Side-chain swaps in an antibody Fv against a Phascolarctobacterium endonuclease domain-containing protein

The surface covered by the starting Fv on its target, an endonuclease domain-containing protein from Phascolarctobacterium, was largely helical. It comprised a tyrosine-bearing helix near the N terminus, a second helix farther along the chain, and nearby strand and loop residues.

Target sequence: MGFIEQNRDLLPYAKYLRKNMTKQEKHLWYDFLSKHRLKWYRQRIIGSYIVDFYCSKLKLVIEIDGGQHLQKNNLYCDNVRTLALQQEGIYVLRFMNSDIDYHFDYVCNEIEKNINERLEKCMDSISKKSPL

Starting Fv: VH: QVQLVQSGAEVKKPGSSVKVSCKASGGSFSKHAIHWVRQAPGQGLEWMGGIIAIYGTTDYNQRFKGRVTITADESTSTAYMELSSLRSEDTAVYYCARGKFPYHFHSPLDYWGQGTLVTVSS VL: DIVMTQTPLSLSVTPGQPASISCRSSQSQLDSDGPAFYHWYLQKPGQSPQLLIYFAETRFSGVPDRFSGSGSGTDFTLKISRVEAEDVGVYYCMQIWDNIITFGQGTKLEIK

Here is the predicted structure of the unmutated complex.
């Protein structure tokens, strides 16, 4: 995985978000991601964005969206943000707060499914890569 | 150095509209939010709304419901705030201010314009 | 509507003495889908507001270290360890919560 530049001006912002995680973010982190076999980061700076959870090995972002993401301006900003991350080869997997609260086993299974799919793509790309 | 330069003072009649400009220089314009904050004489600060030009999205304080329109022109690095159906209580200094973090609509306001006095009187 | 209450609304301070300004939000962070953000601004006489402290405790570039911020939940405090003549003006707290931006009423700081 290539290095993705971080805007260091965002360090206080990321630190504040880590100190002030939502209930759903705490649940996913402490009950699943922090125990996971792959390394996950919380409130990771990627370029000029701060993402909820990031696995750098797979360029996989997990975001937990609250009710405010359904507002018009938030939905538009989230789409542009997702496109910008995708340009860096990052895949974004989104869940609602209600998914975390009421369907946690589904959330964990979906995360593992996406991990396995990206691991398979990574292995296939390495074995099949040819120079032009 | 980032600078925000606003248009000059205006005197308006009740029921009319005013459009204040805010030209940014010395830094990125389109990726940072531009917010509008007003201050009536002897009063505190009141947030009106904001825009991120690259997204084209706006958000408004509901207290102004339908009277405020905020726009931006990327080619001139200029934001605009238009307040319609003016009343005497709209007499205030109107500030523009820049959000510190690019792509984040709600961020601390690190640079402020000089303010534009709008006086509404018959 | 969220109300940001500053106390005191006015204070008069002998130079070299400390000052403390409190900001309280009517809305608890525990009732939201995301965190609240707190920032402090100073408006010196005849000037535009300027950023002092952001994210409750981080000093903006060029702000002297005699200014400090702290707080948690809905209660936040700006402290000046030794007030100087250049510190006169009106101090505003600002909350961002659930995409709503709210300023406190302001605290006027005077010398003497």
């Amino acid at each position: 995985m290539g290095f993705i530049e971080q805007n260091r001006d965002l360090l206080p912002y990321a630190k504040y978000l880590r100190k002030n995680m939502t209930k759903q973010e705490k649940h996913l982190w402490y009950d699943f991601l922090s125990k996971h076999r792959l390394k996950w980061y919380r409130q990771r700076i990627i370029g000029s964005y701060i993402v909820d959870f990031y696995c750098s090995k797979l360029k996989l972002v997990i975001e937990i969206d609250g009710g405010q993401h359904l507002q018009k301006n938030n939905l538009y900003c989230d789409n542009v943000r997702t496109l910008a991350l995708q340009q860096e080869g990052i895949y974004v997997l989104r869940f609602m707060n209600s998914d975390i609260d009421y369907h946690f086993d589904y959330v964990c299974n979906e995360i593992e499914k996406n991990i396995n799919e990206r691991l398979e793509k990574c292995m296939d790309s390495i074995s099949k890569k040819s120079p032009l | 150095q980032v600078q925000l330069v606003q248009s000059g003072a205006e005197v308006k009649k009740p029921g009319s509209s005013v459009k204040v400009s805010c030209k940014a220089s010395g830094g990125s314009f389109s990726k940072h939010a531009i917010h509008w904050v007003r201050q009536a004489p002897g009063q505190g600060l009141e947030w009106m709304g904001g825009i991120i030009a690259i997204y084209g999205t706006t958000d408004y304080n509901q207290r102004f419901k339908g009277r405020v329109t905020i726009t931006a022109d990327e080619s001139t690095s200029t934001a605009y705030m238009e307040l319609s159906s003016l009343r005497s209580e709209d007499t205030a200094v109107y500030y523009c201010a820049r959000g510190k973090f690019p792509y984040h609509f709600h961020s601390p306001l690190d640079y402020w314009g000089q303010g534009t006095l709008v006086t509404v009187s018959s | 509507d969220i109300v940001m209450t500053q106390t005191p609304l006015s204070l008069s301070v002998t130079p070299g003495q400390p000052a403390s300004i409190s900001c309280r939000s009517s809305q608890s962070q525990l009732d939201s889908d995301g965190p609240a953000f707190y920032h402090w601004y100073l408006q010196k006489p005849g000037q535009s507001p300027q950023l002092l402290i952001y994210f409750a405790e981080t000093r903006f570039s060029g702000v002297p270290d005699r200014f400090s911020g702290s707080g948690s939940g809905t209660d936040f405090t700006l402290k000046i360890s030794r007030v100087e003549a250049e510190d006169v003006g009106v101090y505003y707290c600002m909350q961002i919560w659930d995409n709503i931006i709210t300023f406190g009423q302001g605290t006027k700081l005077e010398i003497k």

All structures and outcomes described here were computed, and none was tested by experiment. Numbering is sequential along each chain. Binder residues are marked VH or VL, and unmarked residues belong to the target. Each candidate was made from and compared with the reference, the best design at that point.

Candidate 1 introduced VH Y55R, T57N and F101N into the starting Fv. VH Tyr55 had packed against Tyr76, Cys77 and Val80, VH Thr57 against Asn73 and Tyr76, and VH Phe101 against Asp9, Leu10 and Tyr13. Predicted affinity decreased sharply. No reliable binding mode emerged, perhaps because polar side chains could not replace aromatic packing on both helices.

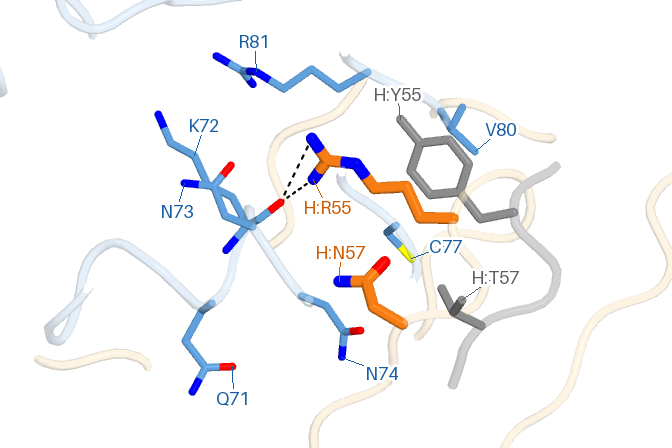
VH Y55R and T57N near Asn73, Cys77 and Val80, with old side chains gray, new ones orange and target residues blue. These views use one predicted model apiece and draw its polar contacts as dashes; a bond that most other predictions lack is treated as absent in the text.

Candidate 2 combined VH F101Y with VL A56I and N99L. VH Phe101 had rested on Asp9, Leu10 and Tyr13, VL Ala56 had lacked a lasting contact, and VL Asn99 had hydrogen-bonded to Gln71. The set was computed to be favorable and became the reference. VH Tyr101 kept the ring packing and added a hydrogen bond to the Asp9 backbone, while VL Ile56 reached Tyr16 and VL Leu99 met Asn74. Any of these could have contributed.

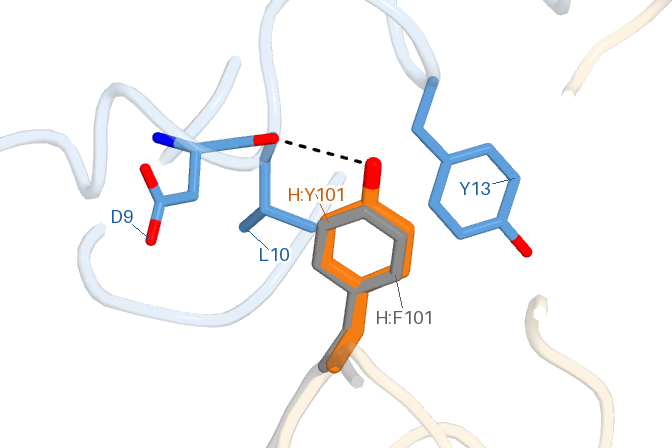
VH F101Y beside Asp9, Leu10 and Tyr13.

Candidate 3 paired VH S107F, at a position without persistent target contact, with VL L99D, where leucine had lain against Asn74. The pair was predicted to destabilize the complex strongly. VL Asp99 only grazed Leu70 and Gln71, and VH Phe107 found no regular partner. An uncompensated charge or added bulk within CDR-H3 may have been responsible.

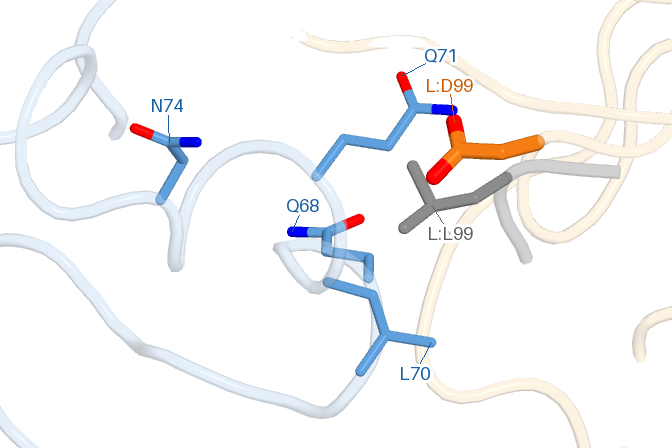
VL L99D among Gln68, Leu70, Gln71 and Asn74.

Candidate 4 carried VL Y54N, F55L and T58N, in and beside CDR-L2. All three original residues had contacted Pro12, and VL Phe55 also Tyr13 and Tyr16. These swaps were expected to reduce affinity greatly. The Fv could not be placed with confidence, plausibly because it had lost the rings covering Pro12, and proline packs well against aromatic faces.

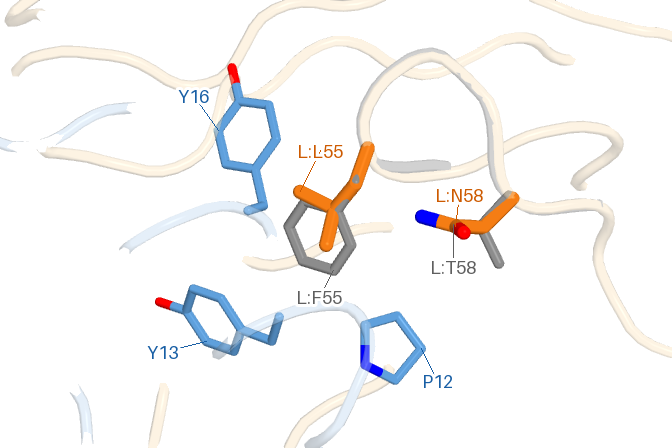
VL F55L and T58N, overlaid on the reference pose, near Pro12, Tyr13 and Tyr16.

In candidate 5, VL F55P replaced the ring lying on Pro12, Tyr13 and Tyr16, and VL L99V shortened the side chain against Asn74. The outcome was computed to be highly unfavorable. The binding geometry was uncertain, but proline may have both removed packing and distorted CDR-L2.

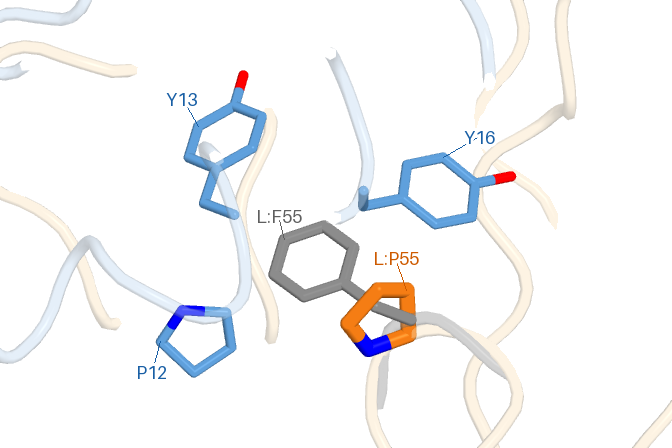
VL F55P, overlaid on the reference pose, near Pro12, Tyr13 and Tyr16.

Candidate 6 comprised VH T57F with VL P35Y and F55L. VH Thr57 had contacted Asn73 and Cys77, VL Pro35 had brushed Tyr16, Leu17, Asn20 and Thr22, and VL Phe55 had covered Pro12, Tyr13 and Tyr16. A large decrease in predicted affinity followed. VL Leu55 kept the same partners, VL Tyr35 met Leu17 and Thr22 and hydrogen-bonded to Glu25, and VL Asp98 reached Gln68. However, VH Phe57 retained only Asn73, and VH Thr58 lost its backbone hydrogen bond to that residue, suggesting that the ring displaced CDR-H2.

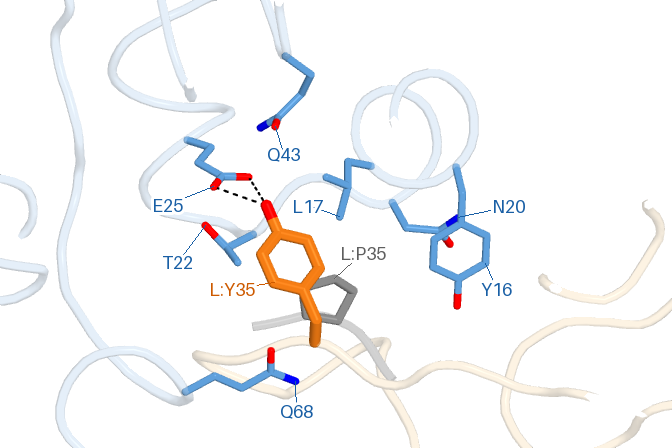
VL P35Y near Tyr16, Leu17, Thr22 and Glu25.

Candidate 7 joined VH Y55F, at the contact with Tyr76, Cys77 and Val80, to VL I56A, at the contact with Tyr16. Together they were predicted to be very harmful. No dependable pose was obtained, so the roles of the missing hydroxyl and the smaller aliphatic side chain remained unclear.

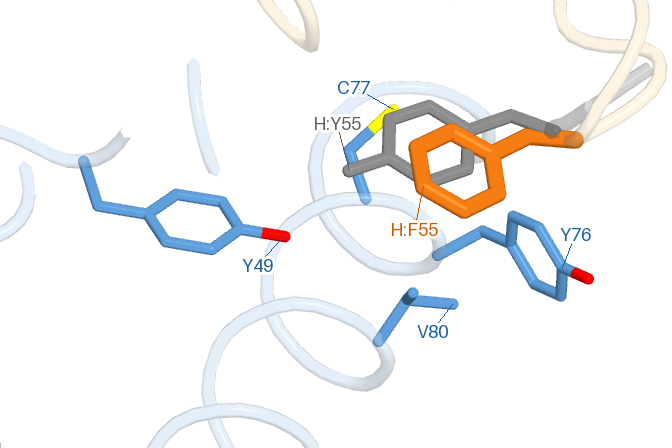
VH Y55F, overlaid on the reference pose, near Tyr49, Tyr76, Cys77 and Val80.

Candidate 8 contained VH Y101T and Y103Q with VL T58G. VH Tyr101 had engaged Asp9, Leu10 and Tyr13, VH Tyr103 had covered Ser48 and Tyr49, and VL Thr58 had touched Pro12. Predicted affinity fell steeply. The complex could not be modelled reliably, probably reflecting the loss of two broad rings from CDR-H3.

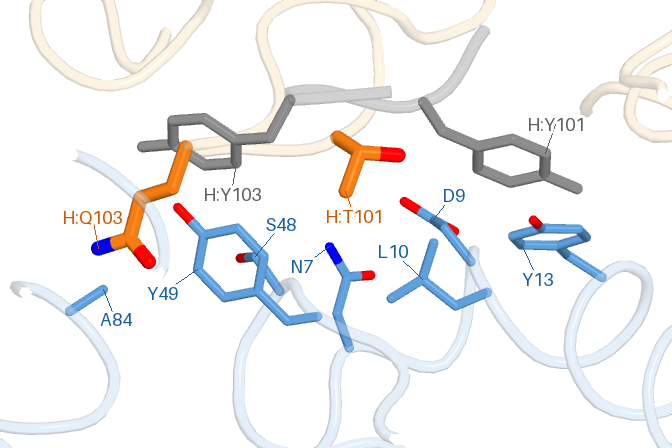
VH Y101T and Y103Q near Asp9, Leu10, Tyr13, Ser48 and Tyr49.

Candidate 9 bore VH Y55W with VL F37Y and L99I. VH Tyr55 had rested on Tyr76, Cys77 and Val80, VL Phe37 on Tyr13, Tyr16 and Leu17, and VL Leu99 on Asn74. The swaps were predicted to destabilize the complex severely. No convincing arrangement was found, which hinted that at least one site had little room for a different shape.

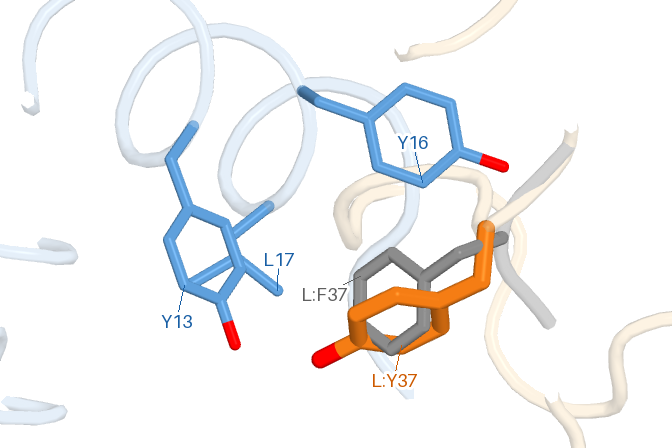
VL F37Y, overlaid on the reference pose, near Tyr13, Tyr16 and Leu17.

Candidate 10 made the swaps VL T58N, where threonine had packed against Pro12, and VL W97I, where tryptophan had held no stable contact. They were expected to enhance affinity, and both entered the reference. VL Asn58 only skimmed Pro12, and VL Ile97 did not engage the target. In CDR-L1, however, VL Gln29 hydrogen-bonded to the Asn20 backbone, the VL Asp33 backbone bonded to Asn97, and VL Pro35 settled on Leu17. The benefit may therefore have been indirect.

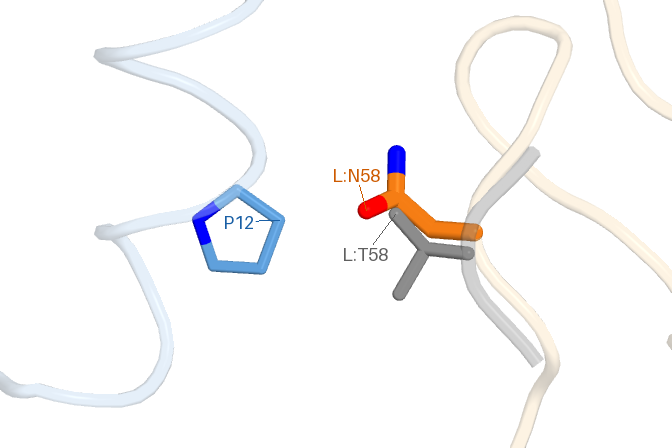
VL T58N beside Pro12.

Candidate 11 combined VH Y55F, T57I and Y103F with VL Q29E. VH Tyr55 had contacted Cys77 and Val80, VH Thr57 had met Asn73 and Cys77, and VH Tyr103 had covered Ser48 and Tyr49. VL Gln29 had hydrogen-bonded to the backbone of Asn20 and Met21. Predicted affinity decreased. The VH contacts persisted, with VH Ile57 adding Tyr76, but VL Glu29 merely brushed Asn20. A carboxylate cannot donate hydrogen bonds as an amide does, which may explain the loss.

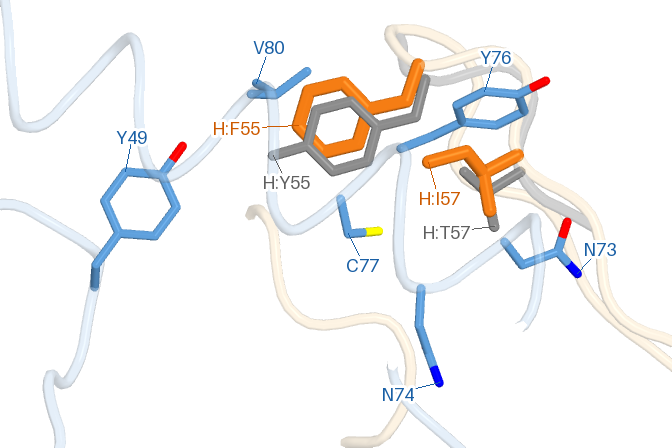
VH Y55F and T57I near Asn73, Tyr76, Cys77 and Val80.

Candidate 12 introduced VH P102E and H106I, whose original residues had lightly touched Ser48 and Tyr13, respectively. The pair was predicted to be harmless, with affinity about unchanged, and was not carried forward. VH Glu102 hydrogen-bonded to Ser48, and the VH Ile106 backbone to Tyr13. These bonds may only have repaid the cost of displacing water.

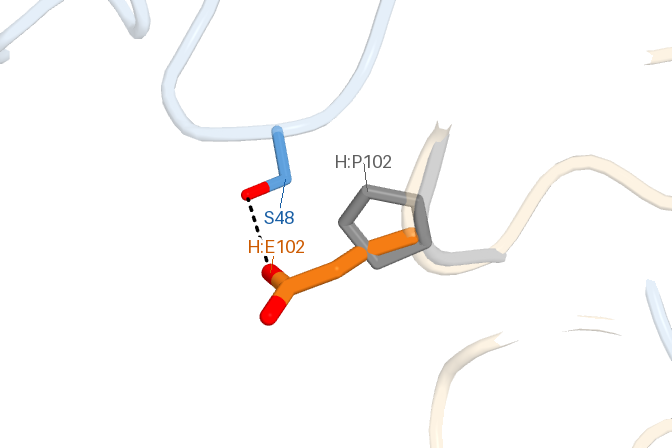
VH P102E beside Ser48.

Candidate 13 carried VH Y101F and Y103W with VL N58L. VH Tyr101 had bonded to the Asp9 backbone, VH Tyr103 had lain on Ser48 and Tyr49, and VL Asn58 had skimmed Pro12. The combination was computed to be strongly unfavorable. VH Trp103 kept its packing and hydrogen-bonded to Ser48, and VL Leu58 remained marginal. VH Phe101 held Leu10 and Tyr13 but lost Asp9, pointing to the missing hydroxyl as one likely cause.

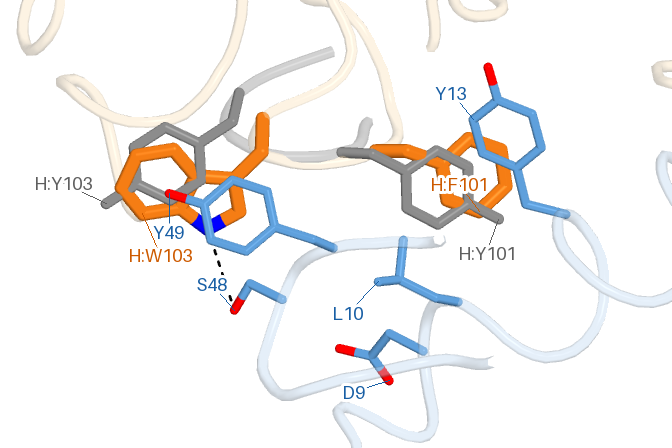
VH Y101F and Y103W near Asp9, Leu10, Tyr13, Ser48 and Tyr49.

In candidate 14, VH Y101M replaced the tyrosine on Asp9, Leu10 and Tyr13, VL D33W altered the residue whose backbone bonded to Asn97, and VL I56L changed the partner of Tyr16. This set was expected to reduce affinity markedly. VL Trp33 kept the bond and added Gly66 and Gly67, and VL Leu56 still met Tyr16. VH Met101 reached only Leu10 and Tyr13, again suggesting that the Asp9 contact mattered.

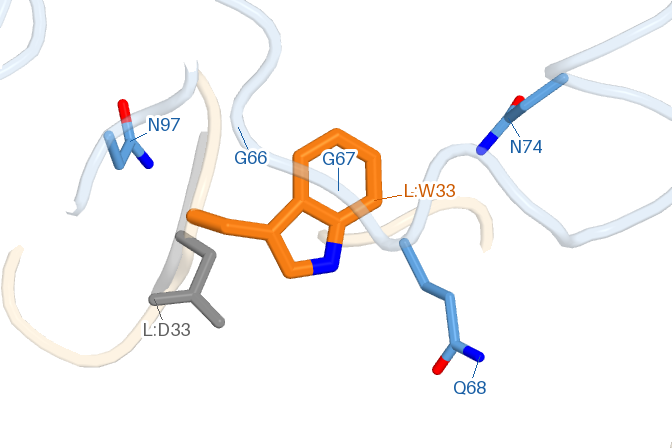
VL D33W near Gly66, Gly67 and Asn97.

Candidate 15 comprised VL P35I, Y54K and N58L. VL Pro35 had rested on Leu17, and VL Tyr54 on Pro12, which VL Asn58 had only grazed. The swaps were predicted to be highly harmful. The pose was left unresolved; a flexible, charged lysine may have covered Pro12 poorly, or CDR-L1 may have loosened without its proline.

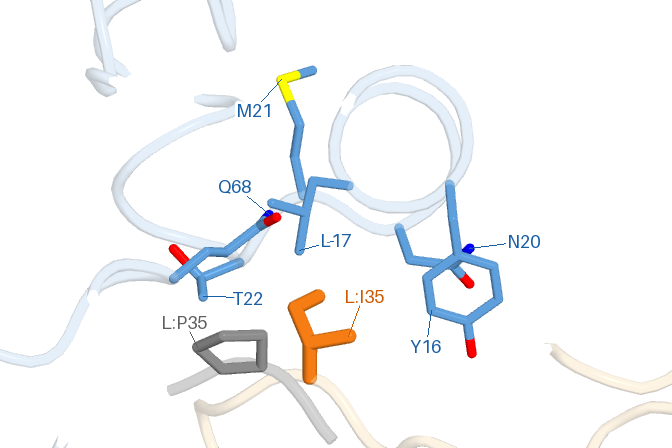
VL P35I near Tyr16, Leu17, Asn20 and Thr22.

Candidate 16 joined VH I54Q and H104Y to VL D33N and L99N. VH Ile54 had lacked a regular partner, VH His104 had touched Tyr13, the VL Asp33 backbone had bonded to Asn97, and VL Leu99 had by then lain against Gln68. Predicted affinity increased, and the candidate became the reference. VH Tyr104 stayed on Tyr13 and hydrogen-bonded to Arg81 and the Ile50 backbone, while VL Asn33 kept its bond and added Gly66. VH Gln54 remained unengaged, VL Asn99 made only glancing contacts, and VH Tyr55 and Thr57 both lost Cys77. The longer reach of tyrosine was a plausible source of the gain, although no candidate isolated it.

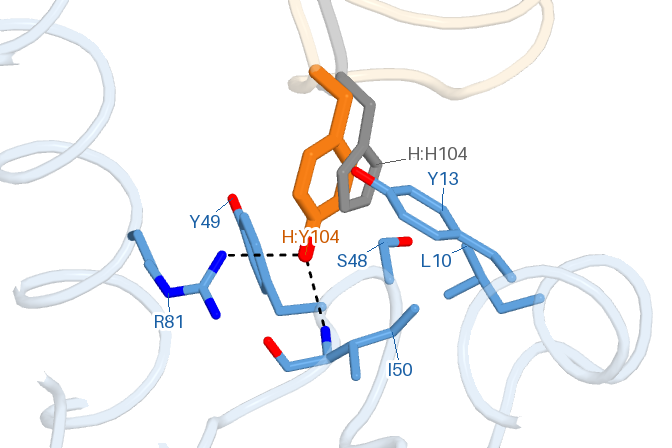
VH H104Y among Tyr13, Ile50 and Arg81.

Candidate 16 was the best design overall, with a confidently modelled interface and far higher predicted affinity than the start. It retained VH I54Q, F101Y and H104Y and VL D33N, A56I, T58N and W97I, while VL position 99 had returned to asparagine.

Final Fv: VH: QVQLVQSGAEVKKPGSSVKVSCKASGGSFSKHAIHWVRQAPGQGLEWMGGIIAQYGTTDYNQRFKGRVTITADESTSTAYMELSSLRSEDTAVYYCARGKYPYYFHSPLDYWGQGTLVTVSS VL: DIVMTQTPLSLSVTPGQPASISCRSSQSQLDSNGPAFYHWYLQKPGQSPQLLIYFIENRFSGVPDRFSGSGSGTDFTLKISRVEAEDVGVYYCMQIIDNIITFGQGTKLEIK

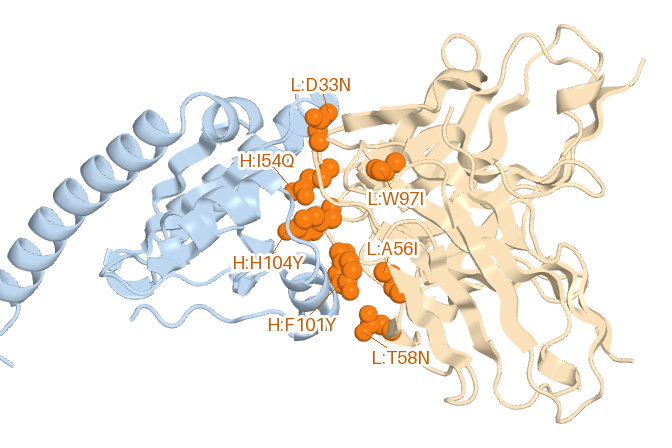
The final complex, with the target pale blue, the binder pale orange and side chains that differ from the start as orange spheres.

Overall, the predictions favored aromatic and aliphatic cover of the helix from Asp9 to Leu17, supplied by VH Tyr101 and by VL Pro35, Phe37, Tyr54, Phe55 and Ile56. Salt bridges from VH Lys100 to Asp9 and from VL Glu57 to Lys19 flanked this patch. Tyrosine appeared preferable at VH 101 and 104, where it could both pack and hydrogen-bond to the target backbone. The favored designs also kept VH Tyr103 on Ser48 and Tyr49, VH Tyr55 on Val80, a small VH Thr57 beside Asn73, and a hydrogen-bond donor at VL 29. Because swaps came in groups, these preferences were inferred. The predictions argued against replacing interface rings with small or charged residues, placing acids at VL 29 or 99, and adding bulk merely to gain contacts.